# An antibody Fv against a helix-turn-helix protein

A glycine, in a short turn between two helices, lay at the center of this binding site, with acidic residues on either side. The target was a helix-turn-helix protein from Pseudomonadota, and the sequence used may represent one domain of it.

Target sequence: MISAAQCRAARALIEWSREQLSEASGIDVDVIRDFEYRTRQPGDPVRQQLQEALEQAGAVFLAENGAGEGVRLKFNRRAVQAIRRWETEGGTAGEDDV

Starting Fv: VH: QVQLQESGPGLVKPSETLSLTCTVSGGPLLLPGNGLGWIRQPPGKGLEWIGSIYYRGTTYYNPSLKSRVTISVDTSKNQFSLKMNSMTAADTAVYYCARLRIINKDVNAKYKYISVRYWGQGTLVTVSS VL: QSALTQPPSVSGAPGQRVAISCTGSSAYISAGNSVHWYQQLPRTAPKLLIYGRDKRASGVPDRFSGSQSGTSASLVITGLQPEDEADYFCQSNHRDNDIVVFGTGTKVTVL

Predicted structure:
């Protein structure tokens, strides 16, 4: 199951707000926020829905296998352009964190 | 923008089967947070939910219609469909396809709501000899 | 008959306040579910107005507000405008399954 850190990292890579993840996953935005800030832990069904929505948007979750857990985008032209655009625009993950 | 467009016949004879298709554009057909539904409105009357299909293929139907309704998806065409058997004059209505939003409000998934996020334009289906 | 009941009509002059009730059994209006509201202008599809009891959909003026208590919900329009003349429907889902129900509908007339 994804961790809070993986959820935040995946949203940043795909350039989603918590509201966009909420729309895609069917998990209320307050539940997502509390999960990411580690103030309330959702159960496995909720975390699975979050993971499925992020995977459908192009996130790939990396298991610990000597390199630590992580997140990447699928390597296609659109995914590469999305990563570059996110870094250039610089902001949506920061707004979610404040 | 997500948009929905109904297609199918405007006239159906009594006892025949209605077949309508909805094409979804501007987004994926199904995600965990949505469902796909059909809603109808007889002329001058209220809205009646016919049924819905959800992310993992689970269907729910209005109990009063369940025996004659089937909803299915075609992911390759980004479409979903309604079939309704044994049509009568009472089934004359505007038929809407719809994209539903499903929200789990708590960490235990005990509280959720289902709203209609997007509506098609509607198509009038008349049942007449 | 219908699982959610609304008054057939309400009316008001421009600038006035109107309220539309939506009542049902605890299966459809309770702490475990939420009422949503739709506006339907003549010969158009319905459009989401209020969701989750009290949240306005994007672009909806703040003169529209929703509330829910017990087995009842309410849509309030303050500062009534001529363009608010429409049919209004409440909607919920069953608390224990994914069955959806609509209210009987209310016609708002602006005098």
């Amino acid at each position: 199951m994804i961790s809070a850190a993986q959820c935040r990292a995946a949203r940043a890579l795909i350039e989603w707000s918590r509201e966009q993840l909420s729309e895609a996953s069917g998990i209320d935005v307050d539940v997502i926020r509390d999960f990411e800030y580690r103030t309330r832990q959702p159960g496995d069904p909720v975390r699975q829905q979050l993971q499925e929505a992020l995977e459908q948007a192009g996130a790939v979750f990396l298991a610990e296998n000597g390199a630590g857990e992580g997140v990447r985008l699928k390597f296609n032209r659109r995914a590469v352009q999305a990563i570059r655009r996110w870094e250039t625009e610089g902001g949506t993950a920061g707004e979610d964190d404040v | 923008q997500v948009q929905l467009q109904e297609s199918g016949p405007g006239l159906v004879k009594p006892s025949e089967t209605l077949s309508l298709t909805c094409t979804v554009s501007g987004g994926p057909l199904l995600l965990p947070g949505n469902g796909l539904g059909w809603i109808r409105q007889p002329p001058g009357k209220g809205l009646e939910w016919i049924g819905s299909i959800y992310y993992r293929g689970t269907t729910y139907y209005n109990p009063s219609l369940k025996s004659r309704v089937t909803i299915s998806v075609d992911t390759s065409k980004n479409q979903f469909s309604l079939k309704m058997n044994s049509m009568t004059a009472a089934d004359t209505a505007v038929y809407y396809c719809a994209r539903l939003r499903i929200i789990n409000k708590d960490v235990n998934a005990k509280y959720k709501y289902i709203s209609v996020r997007y509506w098609g334009q509607g198509t009038l289906v008349t049942v007449s000899s | 008959q219908s699982a959610l009941t609304q008054p057939p009509s309400v009316s008001g002059a421009p600038g006035q306040r109107v309220a539309i009730s939506c009542t049902g059994s605890s299966a459809y209006i309770s702490a475990g579910n939420s009422v949503h509201w739709y506006q339907q202008l003549p010969r158009t599809a319905p459009k989401l107005l209020i969701y989750g009891r009290d949240k306005r959909a994007s672009g909806v003026p703040d003169r529209f507000s929703g509330s829910q208590s017990g087995t009842s919900a309410s849509l309030v329009i303050t500062g009534l405008q001529p363009e608010d003349e429409a049919d209004y429907f409440c909607q919920s889902n069953h608390r224990d399954n994914d069955i959806v129900v609509f209210g009987t509908g209310t016609k708002v007339t602006v005098l």

All structures and all verdicts of better or worse came from computation, and no affinity was measured. Residues are numbered sequentially along each chain, without an antibody numbering scheme. Each step was made on, and compared with, the best design so far, called the reference.

## CDR-H1 and CDR-H2 beside the target helices

Step 1 combined heavy-chain L31S and G33P in CDR-H1. L31 had packed against target A24 and Q56, and G33 had formed a main-chain hydrogen bond with target A24. The result was a large predicted loss, and the variant could not be placed reliably on the target. Proline lacks an amide hydrogen and restricts the backbone, so it may have disrupted the pairing with A24, although this step did not separate the two mutations.

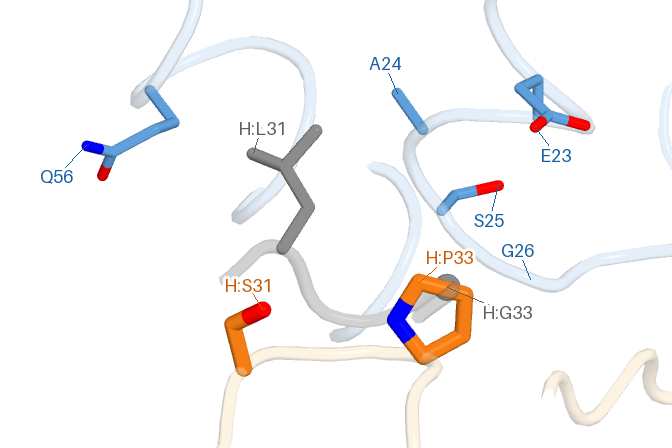
Heavy-chain G33P and L31S near target A24, S25 and Q56, with old side chains in gray, new ones in orange and target residues in blue, as in all close-ups. Here and below, any dashes link polar atoms that lie close in one sampled model; the description keeps to bonds found in a majority of the models.

Step 2 introduced heavy-chain R56M in CDR-H2, where the arginine had formed a salt bridge with target E52. The variant was predicted to bind worse, and its binding mode was uncertain. Methionine is long and flexible but uncharged, which suggested that the positive charge facing E52 mattered.

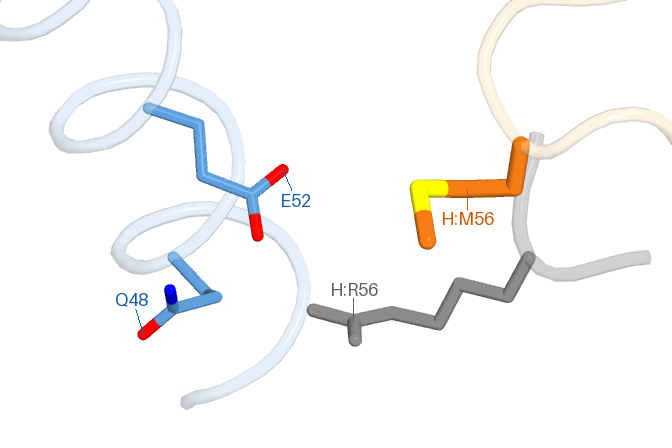
Heavy-chain R56M with target Q48 and E52.

In step 3, heavy-chain L31S was paired with V116I. The leucine had rested on target A24 and Q56, while V116, in CDR-H3, had no persistent target contact. This pair was predicted to be beneficial and became the reference.

S31 hydrogen-bonded to the backbone of target A24, and I116 stayed out of contact. The heavy-chain L30 backbone took up a hydrogen bond to target Q56 as heavy-chain Y55 lost its own, and heavy-chain R101 gained a salt bridge with target E23. A smaller residue at 31 may have let CDR-H1 settle against the helices, though V116I could have contributed indirectly. The result also pointed to G33P as the likelier problem in step 1.

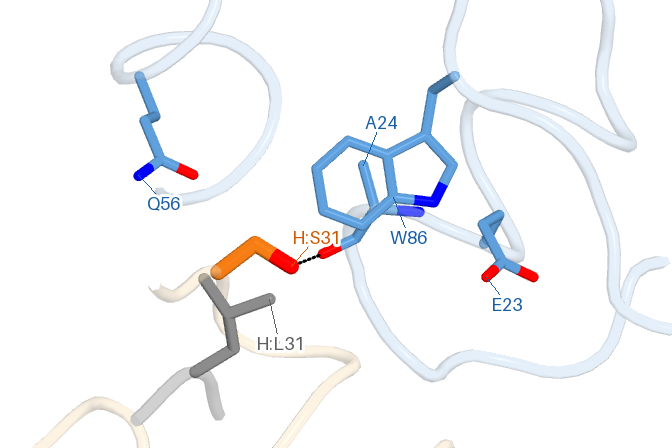
Heavy-chain L31S with target E23, A24, Q56 and W86.

Step 4 made heavy-chain L30K and P32G. L30 had bonded to target Q56 through its backbone, and P32 had packed against target S25, Q49, E52 and A53. The pair was predicted to be strongly deleterious, leaving no trustworthy model of the complex. Replacing proline with glycine removes both a packing surface and a restraint on the loop, a plausible cause, but the added lysine could not be excluded.

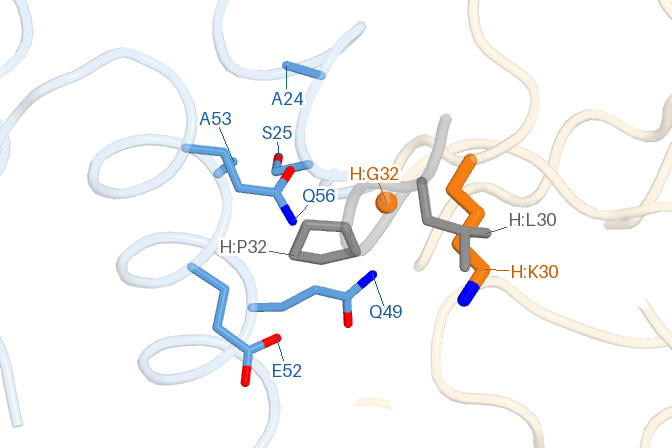
Heavy-chain P32G and L30K near target S25, Q49, E52, A53 and Q56.

## CDR-H3 along the glycine turn, and neighboring loops

Step 5 brought together heavy-chain Y55T, I103Y and V107Q. Y55 had grazed target E52 and Q56, and I103 had lain across target G26, I27 and D28. V107 had packed on target R40 and P42, with a main-chain hydrogen bond to G43. The variant was predicted to bind much worse.

T55 made no lasting contact, Y103 hydrogen-bonded to target E23, and Q107 kept the valine's contacts while reaching target V31. However, the Fv shifted, and heavy-chain L30, S31 and P32 lost contacts with target Q56, A24 and S25, respectively. New interactions, including a salt bridge from light-chain K55 to target D28, apparently did not compensate for displacing CDR-H1.

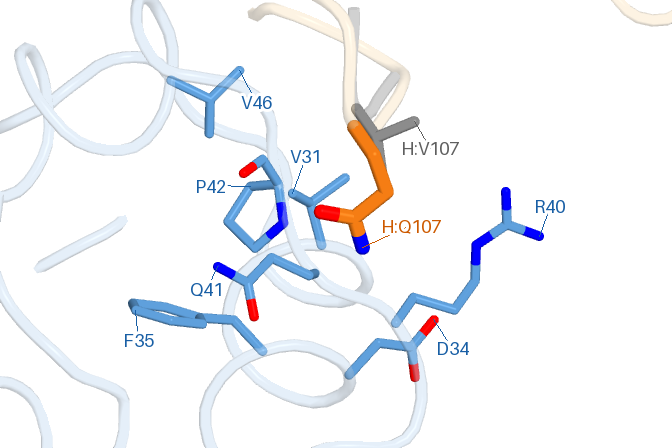
Heavy-chain V107Q near target V31, D34, R40 and P42.

Step 6 combined the heavy-chain reversion S31L with S115Y. S31 had bonded to the backbone of target A24, whereas S115 had no regular partner. A predicted loss followed. L31 only brushed target Q56, and Y115 found no steady contact. The Fv moved, heavy-chain L30 lost its bond to target Q56, and heavy-chain G33 switched its backbone pairing from target A24 to S25. This fitted a preference for a small residue at 31, although S115Y may have shared responsibility.

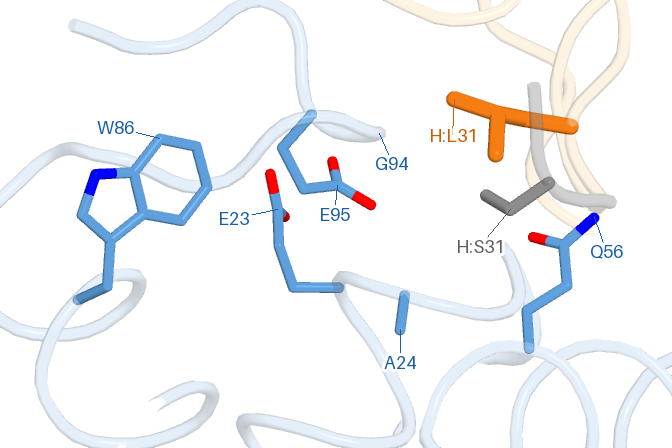
Heavy-chain S31L near target A24, Q56 and W86.

Step 7 tested heavy-chain K105N alone. The lysine had both packed against target D28 and formed a salt bridge with it. The mutation was predicted to be deleterious. N105 preserved the packing but not the ion pair, so the missing charge was the likely cause.

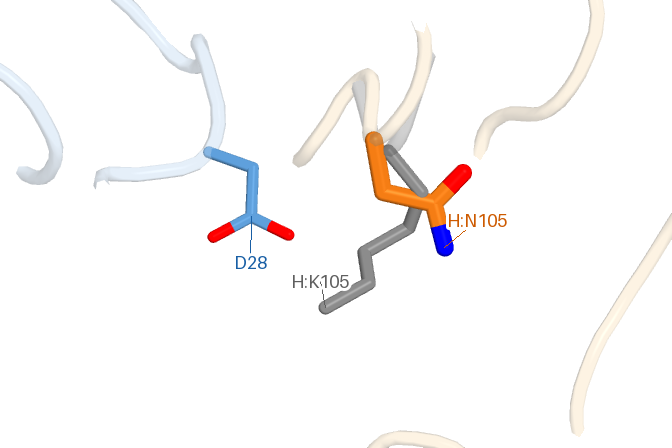
Heavy-chain K105N with target D28.

In step 8, heavy-chain I103R replaced the isoleucine that covered target G26, I27 and D28. The variant was predicted to bind worse. R103 formed a salt bridge with target E23 and hydrogen-bonded to the side chain and backbone of S22, but the packing on the turn disappeared and the Fv shifted. Heavy-chain R101 also lost its hydrogen bond to target S22, suggesting that the two arginines competed for one patch.

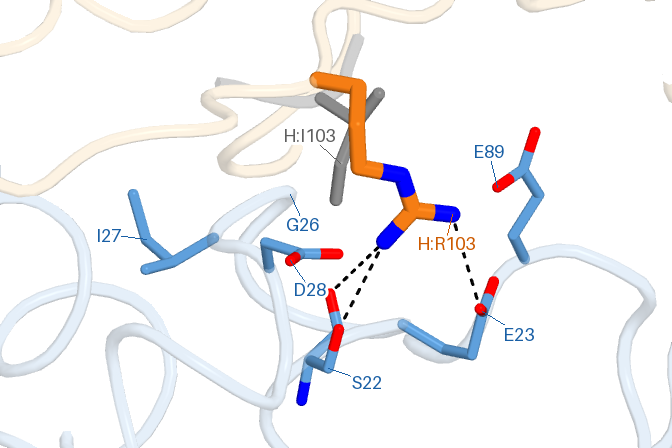
Heavy-chain I103R near target S22, E23, G26, I27 and D28.

Step 9 made heavy-chain R101Q. The arginine had hydrogen-bonded to target S22 and engaged E23 through packing and a salt bridge. The mutation gave a predicted gain and was carried forward. Q101 still packed on target E23 and now bonded to its backbone, while in the adjusted pose heavy-chain N104 gained a hydrogen bond to the backbone of target G26. The shorter, neutral side chain may have seated CDR-H3 better on the turn, outweighing the lost salt bridge.

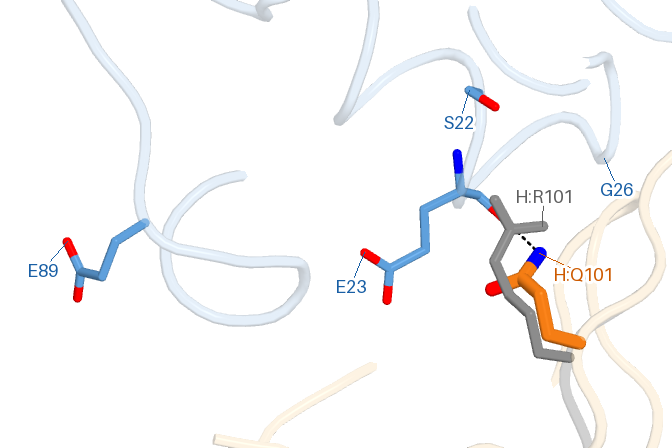
Heavy-chain R101Q with target S22, E23, G26 and E89.

Step 10 changed all three heavy-chain CDRs, with P28S, R56Y and I102W. P28 had packed on target W86 and E87, R56 had paired with target E52, and I102 had lightly touched target G26. The combination was predicted to be highly deleterious, and no dependable pose emerged. Removing the charge at 56 echoed step 2, but losing the proline or fitting a tryptophan beside the turn could also have been costly.

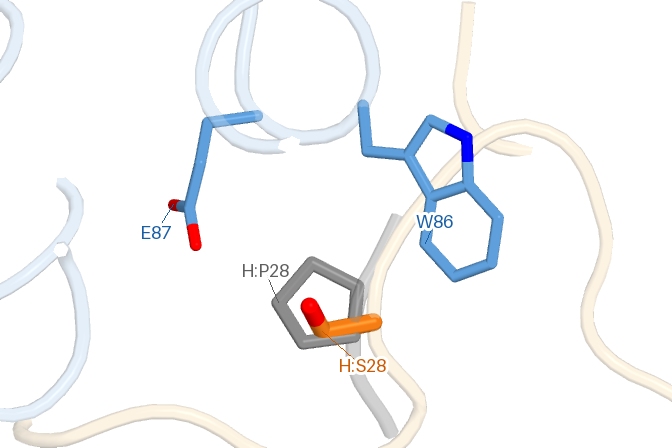
Heavy-chain P28S with target W86 and E87, the variant superimposed on the pose of the reference.

Step 11 combined heavy-chain I103R, N104I and V107Y. I103 had packed on target G26 and D28. N104 had paired with the main chain of those residues, bonded to G26 through its side chain and touched I27. V107 had contacted target R40, Q41 and P42 and paired with the G43 backbone. The variant was predicted to bind better, and all three mutations entered the reference.

R103 formed salt bridges with target E23 and E89, bonded to the S22 backbone and packed on D28. I104 kept the main-chain pairing and set a hydrophobic side chain against target I27. Y107 retained the G43 bond, spread over target V31, D34, R40 and P42, and hydrogen-bonded to D34. No single mutation could be credited. Unlike in step 8, R103 had no arginine beside it at 101, which may have made it easier to accommodate, or the other two mutations may have offset its cost.

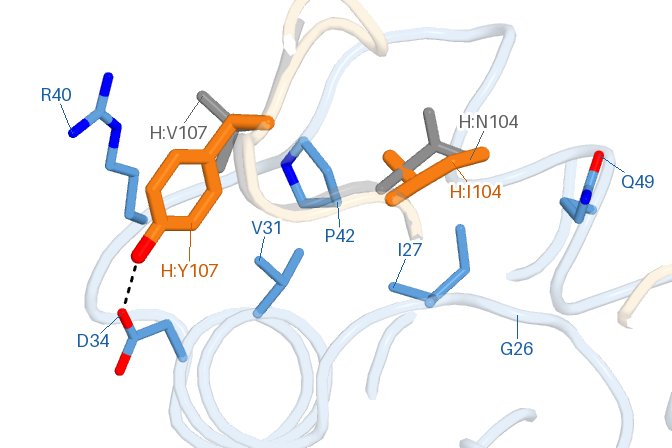
Heavy-chain V107Y and N104I near target G26, I27, V31, D34, R40 and P42.

## CDR-H1 and the edges of the interface

Step 12 made heavy-chain S31A and Y113F. S31 had bonded to the backbone of target A24 and packed on W86, and Y113 had no consistent contact. The pair was predicted to be neutral and was not kept. A31 only skimmed target A24 and Q56, and F113 remained unengaged. As the pose shifted, heavy-chain R117 gained a salt bridge with target E23 and heavy-chain K105 lost the one with target D28. These changes may have balanced, and small size seemed to matter more at 31 than the hydroxyl.

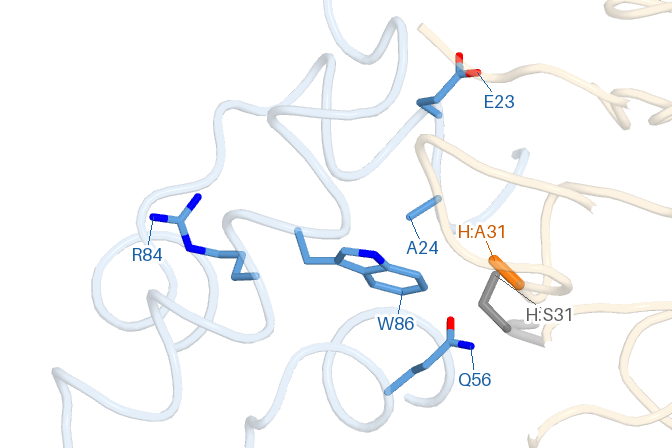
Heavy-chain S31A near target A24, Q56 and W86.

Step 13 introduced heavy-chain Y55I, removing a ring that had packed on target E52. Predicted binding was essentially unchanged, so the tyrosine stayed. I55 made only glancing contact with target Q56, and heavy-chain R117 again paired with target E23. The ring therefore appeared dispensable in this setting.

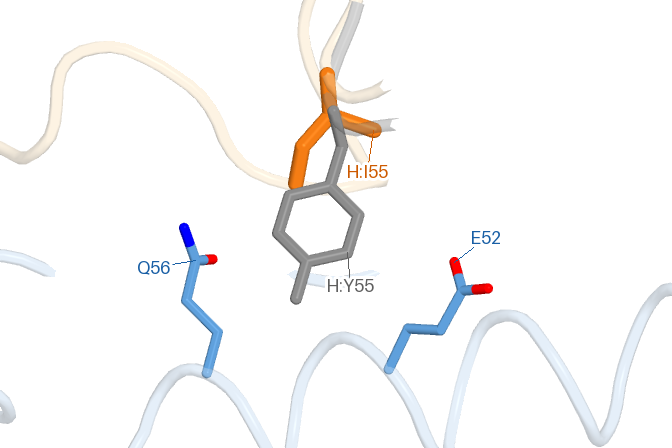
Heavy-chain Y55I with target E52 and Q56.

Step 14 combined heavy-chain G33S and S115L with light-chain Y51L. G33 had paired with the backbone of target A24, S115 had been marginally in touch with target E89, and Y51, a framework residue, had packed on E89. The outcome was a predicted loss.

S33 kept the pairing, added hydrogen bonds to the target E23 and A24 backbone, and packed on A24 and S25. Neither leucine held a target contact. Heavy-chain S31, R103 and K105 lost, respectively, the bond to target A24, the bond to S22 and the packing on D28. Crowding at 33 or the uncovering of target E89 could each have been responsible.

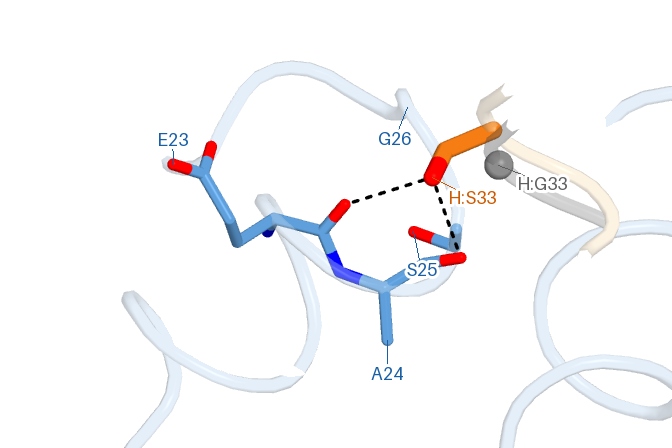
Heavy-chain G33S with target E23, A24, S25 and G26.

Step 15 made heavy-chain Q101R, I102L and S115Y. The original residues had only faint contacts: Q101 with target E23 and E89, I102 with G26, and S115 with E89. This variant was predicted to bind worse.

R101 regained its salt bridge with target E23, and heavy-chain R117 formed one too. L102 remained peripheral and Y115 had no stable contact. Meanwhile, heavy-chain S31 and R103 lost their bonds to the target A24 and S22 backbone. Crowding of arginines around E23 would agree with step 8, although the mutations were not separated and S115Y had also been present in step 6.

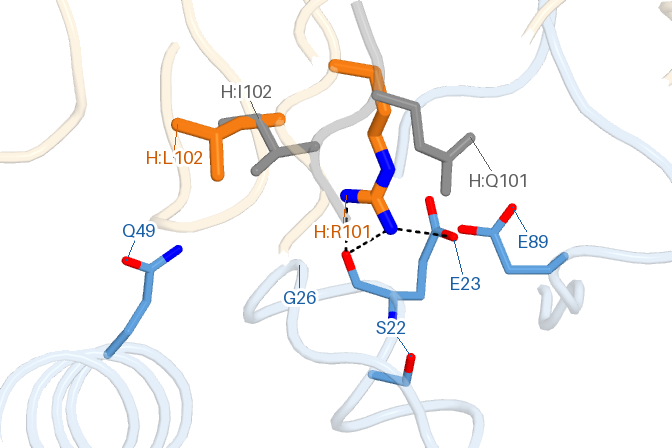
Heavy-chain Q101R and I102L near target S22, E23, G26 and E89.

## The complete interface

The best design was that of step 11, carrying heavy-chain L31S, R101Q, I103R, N104I, V107Y and V116I. It was predicted to bind far better than the starting Fv, with a confidently modelled interface.

Final Fv: VH: QVQLQESGPGLVKPSETLSLTCTVSGGPLLSPGNGLGWIRQPPGKGLEWIGSIYYRGTTYYNPSLKSRVTISVDTSKNQFSLKMNSMTAADTAVYYCARLQIRIKDYNAKYKYISIRYWGQGTLVTVSS VL: QSALTQPPSVSGAPGQRVAISCTGSSAYISAGNSVHWYQQLPRTAPKLLIYGRDKRASGVPDRFSGSQSGTSASLVITGLQPEDEADYFCQSNHRDNDIVVFGTGTKVTVL

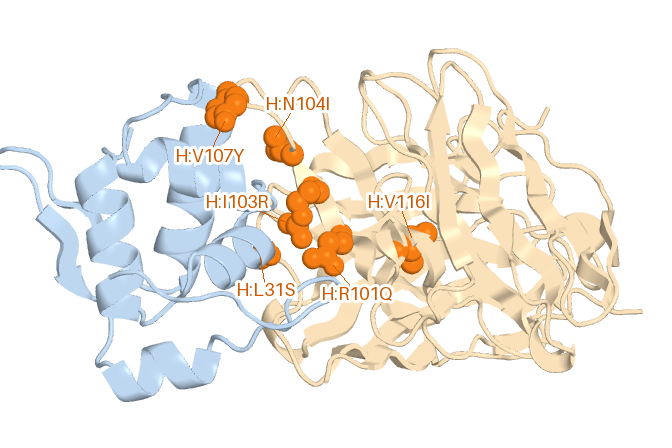
The final complex, with the target in pale blue, the Fv in pale orange and side chains that differ from the start as orange spheres.

The predictions favored a binder that engaged the target's exposed backbone. Heavy-chain G33 paired with target A24, position 104 with G26 and D28, and position 107 with G43. In CDR-H1, they favored a small residue at 31 and retaining the prolines at 28 and 32, which packed on target W86 and the Q49–A53 helix, though neither proline was tested alone.

Positive charge was favored at heavy-chain 56 and 105, opposite target E52 and D28, and neutral glutamine was preferred to arginine at 101. Heavy-chain R103 between target E23 and E89, hydrophobic I104 on I27 and aromatic Y107 reaching D34 were supported only as a set. Heavy-chain 55 tolerated isoleucine, and light-chain Y51 supplied packing on target E89.

The predictions argued against removing the charges at heavy-chain 56 and 105 or placing arginines at both 101 and 103. Less directly, they disfavored replacing G33 or adding bulk at 31 and 115. New side-chain contacts were generally a poor trade when they displaced existing hydrogen bonds to the target's backbone.